The starting design was a 125-residue nanobody directed at a helix-turn-helix transcriptional regulator from Puniceicoccales.

Target: MSNFSEVVREFVQRRGLTGSQLAEDIGLSAVAVSRIVTGQSKPRQVTLSRLMKRLCTSKEEEQMLIAAYESKGVEDLPLAPIVSEAANAQAEEERVRRFMEVKAQSIAFKRSVARELDKLGIPYRQEVIEKLVVTDFLLELGERRIALECKYNLHRDLEKSVISARLIREQFHCDQVYIVVPFYDEEGDSLDCEEEIRILPLQDLAEAINLENNE

Starting binder: QVQLQESGGGLVQAGGSLRLSCAASGHTYSIVVMGWFRQAPGKEREFVGAILTVSPGTSYADSVKDRFTISRDNAKNTVYLEMNNLKPEDTAVYYCAAADDFLSLYRDPSGWDYWGQGTQVTVSS

Computed backbone of the complex, before any changes:
């Protein structure tokens, strides 16, 4: 059952929606929705978040949709879930649930960044891949090239986030990489990296983009 | 479809403490941020603080930083505002708010989707 298009179709049916209604509600063409529903294309994470917002009515449904999105196919699915006996099984279930909750919020965070860029009228590309390096957003502002890396939970992996940003800057030839976070918390260790890699709280995004656009 | 109910307001002397609660009900699955605003008579509604609903993270207006603490109990879908060292200028109606979009973190009231009815806090000198 775990194929993404099958889960989407099931949820569309549960909500009593037509493909046209779904397309209108999430800002896609009817053709794009048809391709998603028939399994001909897989949406980017921003679109996934819009689908989740429109189609899901519980955390359980969100987790089903995310699990199907991350899955490669029914025949390759791991045992769902790997449950060992006793208290160890309960601890593992809780760990998986929390991971999925953070994942859902991380995807929603990218949706919010995309919405802000749309409001600013800033052209961007999403989930751009080159030679195995991926960036969440790539902005072309005149002659300047800016990458945005969205980190909903930065303090968990700060060093890895800087390394990733450095790779993105080099691979995509960016003038600036912003690590966009929900809140800037100065109580942690200071970030020691080049000036072209900066942590940016979401509330400062519009100002930062406007400054980049004037360069 | 999301209802927010504040409680815990009242009259307190300057230097005192008060704890507000906000219970969320309905279709809360998409809520990514919850927070507090306040409005003194004749003034605009202003941001007090916010909390992420899943990962740790809080943010506060400068005027209340180090005096107010936001916490949550996800099992009860409830957010709290612990107010300490209260001052007469903290007198206001306090509103609980929630949003399903992180653009609420711009702190403008227009970015918040759901609102409670408010609870009065009065700090006497």
């Amino acid at each position: 059952m775990s194929n993404f298009s099958e889960v989407v179709r099931e949820f569309v049916q549960r909500r009593g929606l037509t493909g046209s209604q779904l397309a209108e509600d999430i800002g896609l063409s009817a053709v794009a929705v048809s391709r998603i529903v028939t399994g001909q294309s897989k949406p980017r994470q921003v679109t996934l978040s819009r689908l989740m917002k429109r189609l899901c009515t519980s955390k359980e449904e969100e987790q089903m949709l995310i699990a199907a999105y991350e899955s490669k196919g029914v025949e390759d699915l791991p045992l769902a879930p790997i449950v060992s006996e006793a208290a160890n099984a309960q601890a593992e279930e809780e760990r998986v649930r929390r991971f999925m909750e953070v994942k859902a919020q991380s995807i929603a965070f990218k949706r919010s960044v995309a919405r802000e860029l749309d409001k600013l009228g800033i052209p961007y590309r999403q989930e751009v891949i080159e030679k195995l390096v991926v960036t969440d957003f790539l902005l072309e502002l005149g002659e300047r090239r800016i990458a945005l890396e969205c980190k909903y939970n930065l303090h968990r992996d700060l060093e890895k986030s800087v390394i990733s940003a450095r790779l993105i800057r080099e691979q995509f030839h960016c003038d600036q990489v912003y690590i966009v976070v929900p809140f800037y918390d100065e109580e942690g260790d200071s970030l020691d990296c080049e000036e072209e890699i900066r942590i940016l709280p979401l509330q400062d995004l519009a100002e930062a983009i406007n400054l980049e656009n004037n360069e | 479809q999301v209802q927010l109910q504040e409680s815990g307001g009242g009259l307190v002397q300057a230097g005192g403490s008060l704890r507000l609660s906000c219970a969320a009900s309905g279709h809360t699955y998409s809520i990514v941020v919850m927070g507090w605003f306040r409005q003194a008579p004749g003034k605009e509604r202003e941001f007090v603080g916010a909390i992420l609903t899943v990962s740790p993270g809080t943010s506060y207006a400068d005027s209340v930083k180090d005096r107010f603490t936001i916490s949550r109990d996800n099992a009860k879908n409830t957010v709290y505002l612990e107010m300490n060292n209260l001052k007469p200028e903290d007198t206001a109606v306090y509103y609980c708010a929630a949003a399903d979009d992180f653009l609420s973190l711009y702190r403008d009231p227009s970015g918040w989707d759901y609102w409670g009815q408010g609870t009065q806090v009065t700090v006497s000198s």

All structures and binding effects here were inferred by computation, not observed. Numbering is sequential along each chain.

The binder's CDR3 lay against the target helix bearing A108, F109, S112, R115 and E116, and reached across to L202 and Q203. CDR2 met the same helix around V102 and covered target loop residues Y152, P182 and F183. CDR1 touched target Q105, T57 and S58. Each step edited the template, meaning the best design so far.

## Step 1: Y106→V

Binder Y106 hydrogen-bonded to target E116 and the backbone of L202 and A206, and lay against Q203. The predicted verdict on Y106→V was a loss. Valine touched target F183 instead, and binder L103 came away from the helix. A short, nonpolar side chain probably could not reach or satisfy E116.

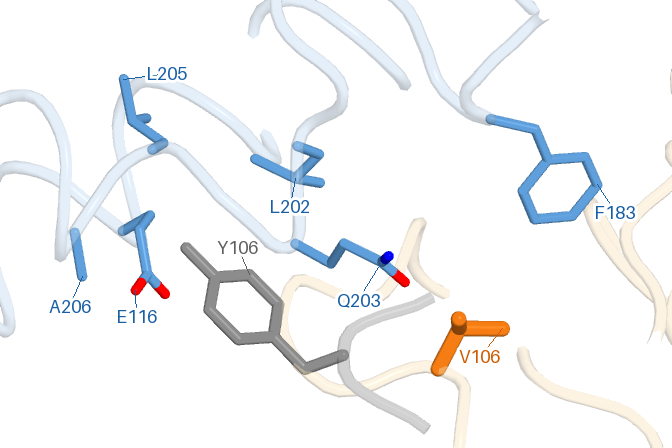
Y106→V near target E116, F183 and L202, with the old side chain gray, the new one orange and target residues blue. Each close-up shows one of several predicted models, with close polar atoms joined by dashes; the description keeps to bonds found in a majority of the models.

## Step 2: F102→Y

Binder F102 nestled among target A108, F109, S112 and Y152. If F102→Y was applied, predicted binding fell steeply. No reliable pose emerged, though the added hydroxyl may have suited this largely nonpolar site poorly.

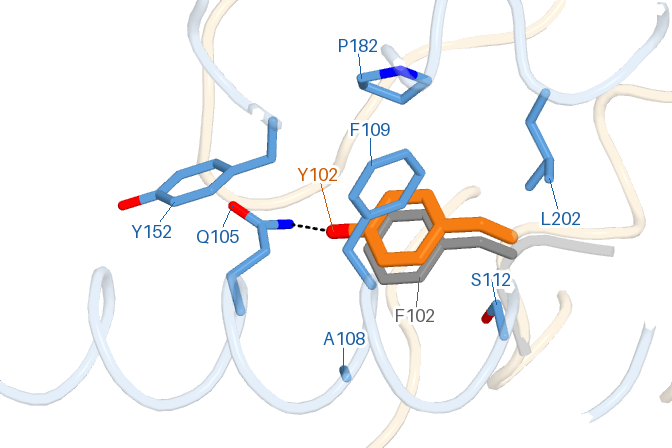
F102→Y among target A108, F109, S112 and Y152.

## Step 3: S55→A and T58→F

Binder S55 lay against target Y152 and made a backbone hydrogen bond to it, while binder T58 grazed F183. With S55→A and T58→F, the binder was expected to bind far less tightly. Its placement was uncertain, and the effects of losing a hydroxyl and adding a bulky ring could not be separated.

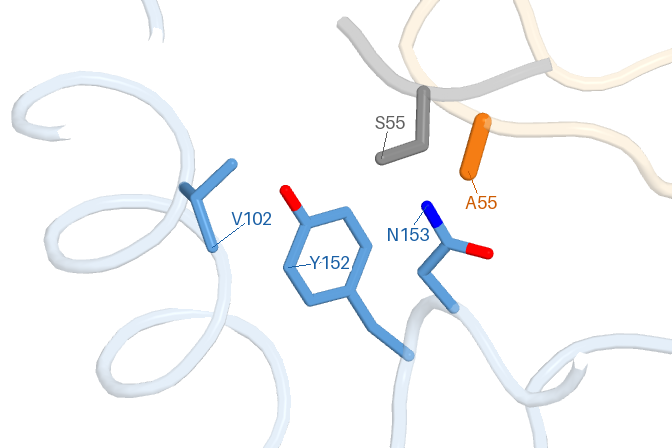
S55→A beside target V102, Y152 and N153.

## Step 4: V54→G and G57→S

Binder V54 rested on target E101, V102 and Q105, and binder G57 skimmed F183. What V54→G and G57→S did to modelled binding was weaken it greatly. The variant had no dependable pose. Lost valine packing or an altered CDR2 backbone could each have been responsible.

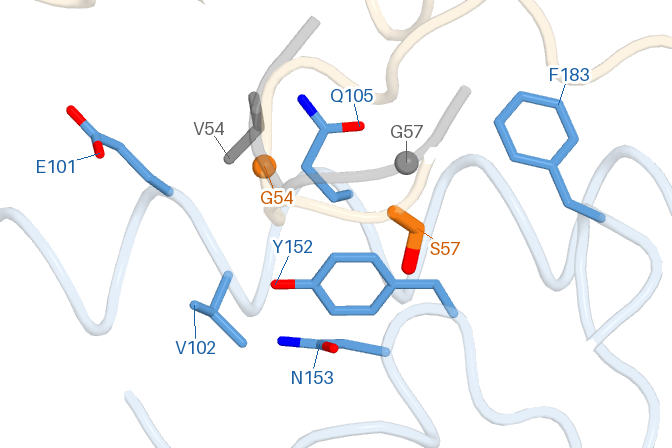
V54→G and G57→S near target E101, V102, Q105 and F183.

## Step 5: Y106→K

Y106→K replaced the binder tyrosine spanning target E116, L202, Q203 and A206. Set against the template, still the starting design, its predicted binding was superior, and it became the new template. Lysine gave up the ring's broad contacts but formed a salt bridge with E116. Pairing that charge apparently mattered more than covering surface.

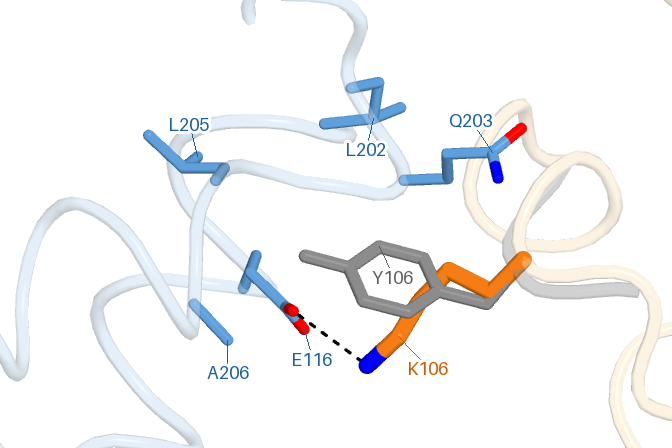
Y106→K beside target E116, L202, Q203 and A206.

## Step 6: Y29→N

In this template, binder Y29 lay along target C56 to K59 and hydrogen-bonded to the C56 backbone. Y29→N left predicted binding about as it was and was not kept. Asparagine held no lasting contact, while binder K65 gained a salt bridge to target E186. The CDR1 patch seemed dispensable, unless that bridge compensated.

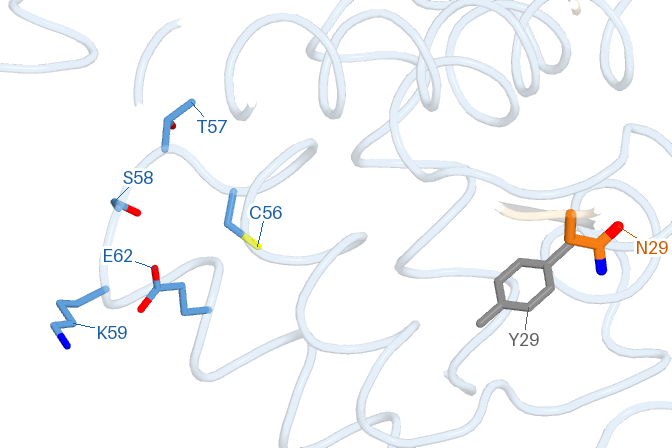
Y29→N near target C56, T57, S58 and K59.

## Step 7: R107→Q

Binder R107 only brushed target Q203. For R107→Q, the computed verdict was a large loss. Glutamine gained a hydrogen bond to Q203, so the contacts did not explain the result.

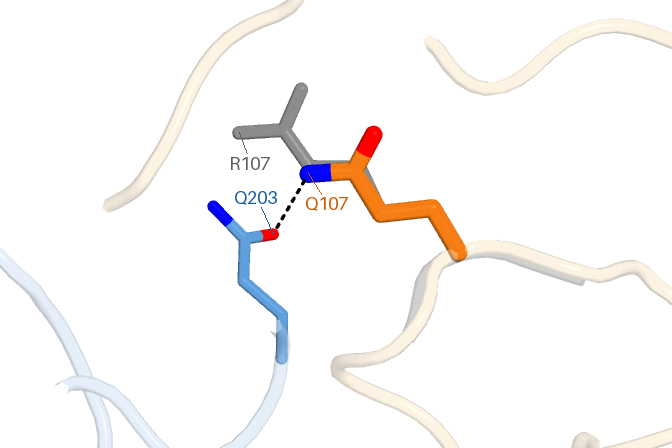
R107→Q beside target Q203.

## Step 8: F102→Y alongside K106

Binder F102 still sat among target A108, F109, S112 and Y152. When F102→Y was applied to this template, predicted binding went down sharply. Tyrosine kept those contacts and hydrogen-bonded to target Q105, but binder V32 lost its packing there. The new bond probably did not repay the cost of accommodating a hydroxyl.

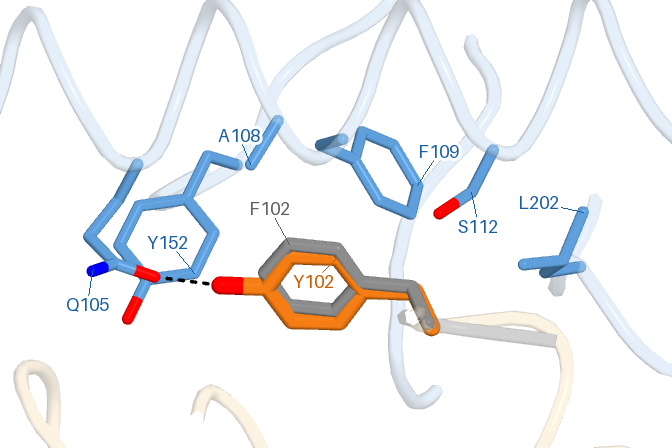
F102→Y with target Q105, A108, F109, S112 and Y152.

## Step 9: S55→T and S59→T

Binder S55 hydrogen-bonded to target Y152 and N153, and binder S59 touched F183. With S55→T and S59→T, the binder was expected to bind more tightly, and both edits entered the template. T55 kept the backbone bond to Y152, traded the N153 bond for another to Y152, and reached target V102. T59 stayed on F183. Threonine plausibly added packing while preserving a hydroxyl, but neither edit was tested alone.

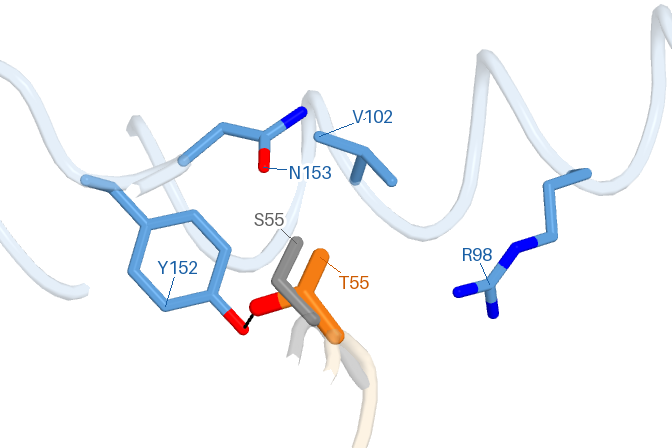
S55→T beside target V102, Y152 and N153.

## Step 10: G57→A and L105→G

Binder G57 lightly touched target L154 and F183, while binder L105 covered P182 and F183. The modelled effect of G57→A with L105→G was weaker binding. The leucine's packing vanished, and binder T55 lost its hydrogen bonds to Y152 and its contact with V102. Either uncovering the nonpolar loop or shifting CDR2 may have been costly.

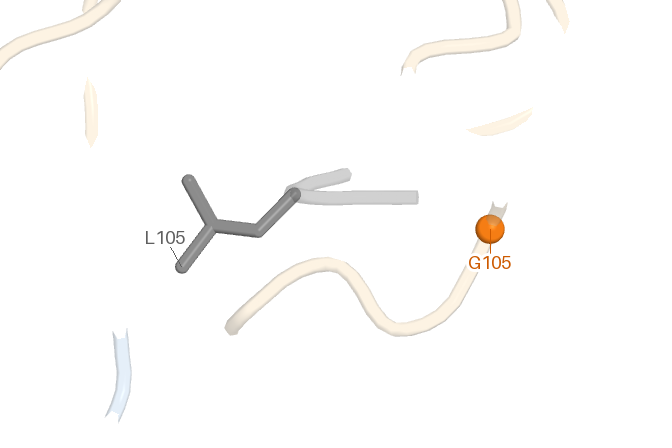
L105→G, with the old binder laid onto the new pose and no target residue near enough to draw.

## Step 11: L52→I

L52→I changed a binder leucine resting on target F183. Against the template, the variant's predicted binding was far inferior. Isoleucine touched target Y152 and P182 as well, but binder T55 left V102. Branching nearer the backbone may have displaced CDR2, though the contacts hardly explained so large a drop.

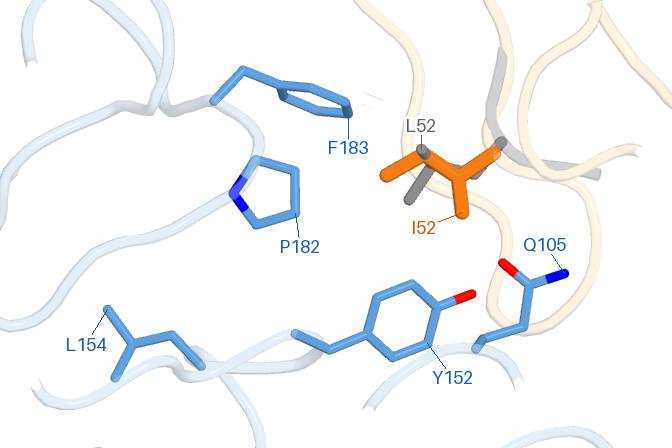
L52→I among target Y152, P182 and F183.

## Step 12: T53→P and L103→V

Binder T53 grazed target Q105, and binder L103 fitted against S112, R115, E116 and L202. Together, T53→P and L103→V greatly weakened computed binding. Valine scarcely reached the target, proline made no stable contact, and binder T55 lost its V102 packing and backbone bond to Y152. A shortened side chain and a constrained CDR2 were both plausible causes.

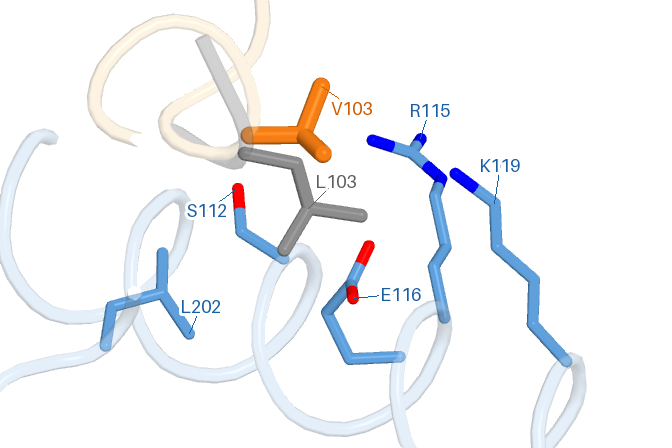
L103→V near target S112, R115, E116 and L202.

## Step 13: T55→I and F102→R

Binder T55 engaged target V102 and Y152, and binder F102 occupied the site by A108 and F109. The predicted verdict on T55→I with F102→R was a heavy loss. The variant could not be placed with confidence. Charge in a nonpolar site was a likely problem, but the missing threonine hydroxyl may have contributed.

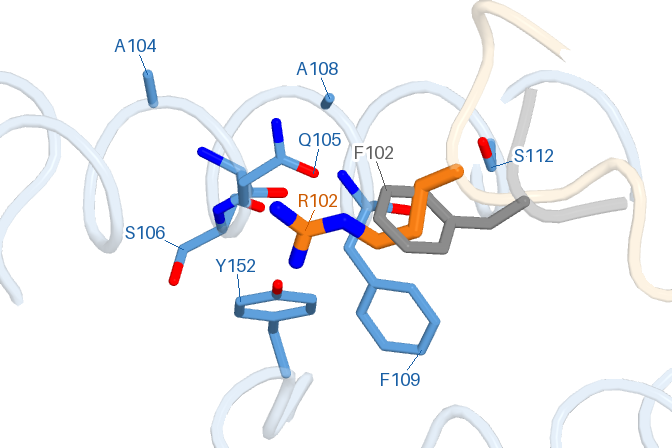
F102→R, laid onto the earlier design's pose, among target A108, F109, S112 and Y152.

## Step 14: D101→Q and K106→R

Binder D101 hydrogen-bonded to target S112 and paired with R115, while binder K106 paired with E116. If D101→Q and K106→R were applied, expected binding dropped sharply. Arginine preserved the E116 bridge, but glutamine merely rested on R115, and binder T55 lost its backbone bond to Y152. The missing R115 charge pair was a plausible cause, although the edits were not separated.

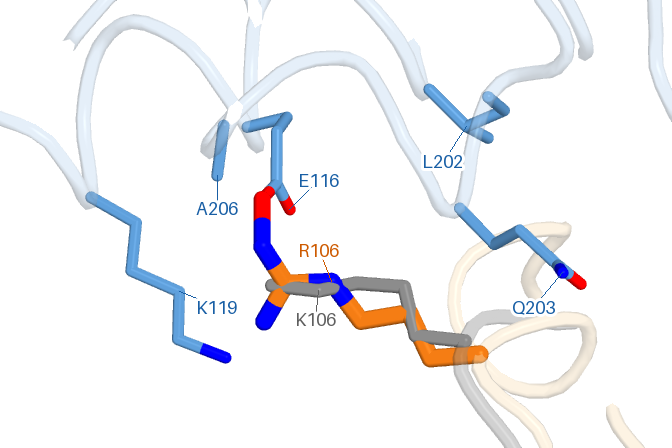
K106→R near target E116, K119 and Q203.

## Step 15: R107→Y

Binder R107 had only a glancing contact with target Q203. With R107→Y, the binder was expected to bind much less tightly. Tyrosine lay against Q203, and binder L103 lost contact with target R115. Since glutamine also fared badly, arginine may have contributed through its charge or by shaping CDR3.

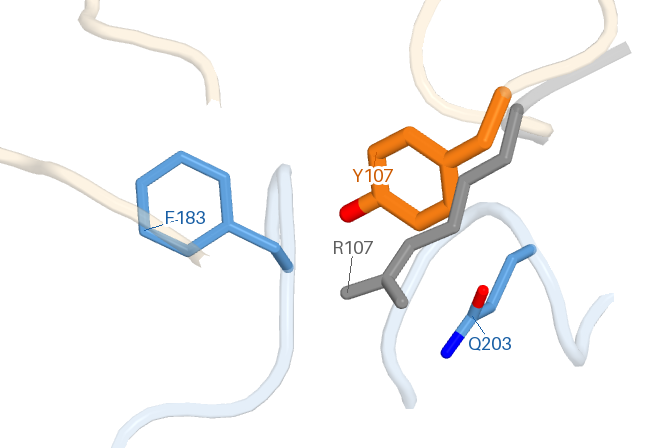
R107→Y near target F183 and Q203.

## The final design and what the target favored

The best design came from step 9. It carried Y106→K, S55→T and S59→T, had a confidently modelled interface, and was predicted to bind better than the start.

Final binder: QVQLQESGGGLVQAGGSLRLSCAASGHTYSIVVMGWFRQAPGKEREFVGAILTVTPGTTYADSVKDRFTISRDNAKNTVYLEMNNLKPEDTAVYYCAAADDFLSLKRDPSGWDYWGQGTQVTVSS

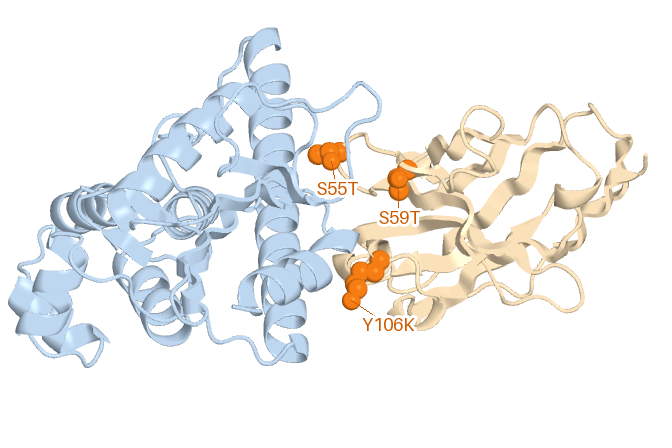
The final complex, with the target pale blue, the binder pale orange and side chains differing from the start as orange spheres.

In CDR3, the predictions favored a nonpolar core flanked by charge pairs. That meant binder F102 against target A108, F109 and Y152, binder L103 between the helix and L202, and binder L105 over P182 and F183. Around them, they favored an acid at binder 101 for target R115 and lysine at 106 for target E116. In CDR2, they favored leucine at 52 on target F183, valine at 54 against the helix, and the threonine pair at 55 and 59, facing target Y152 and F183. Support for binder positions 54, 55, 59, 101, 103 and 105 came only from combined edits.

Binder Y29 appeared replaceable. The predictions argued most directly against tyrosine at 102, isoleucine at 52, valine at 106, and glutamine or tyrosine in place of R107, even where those edits added contacts.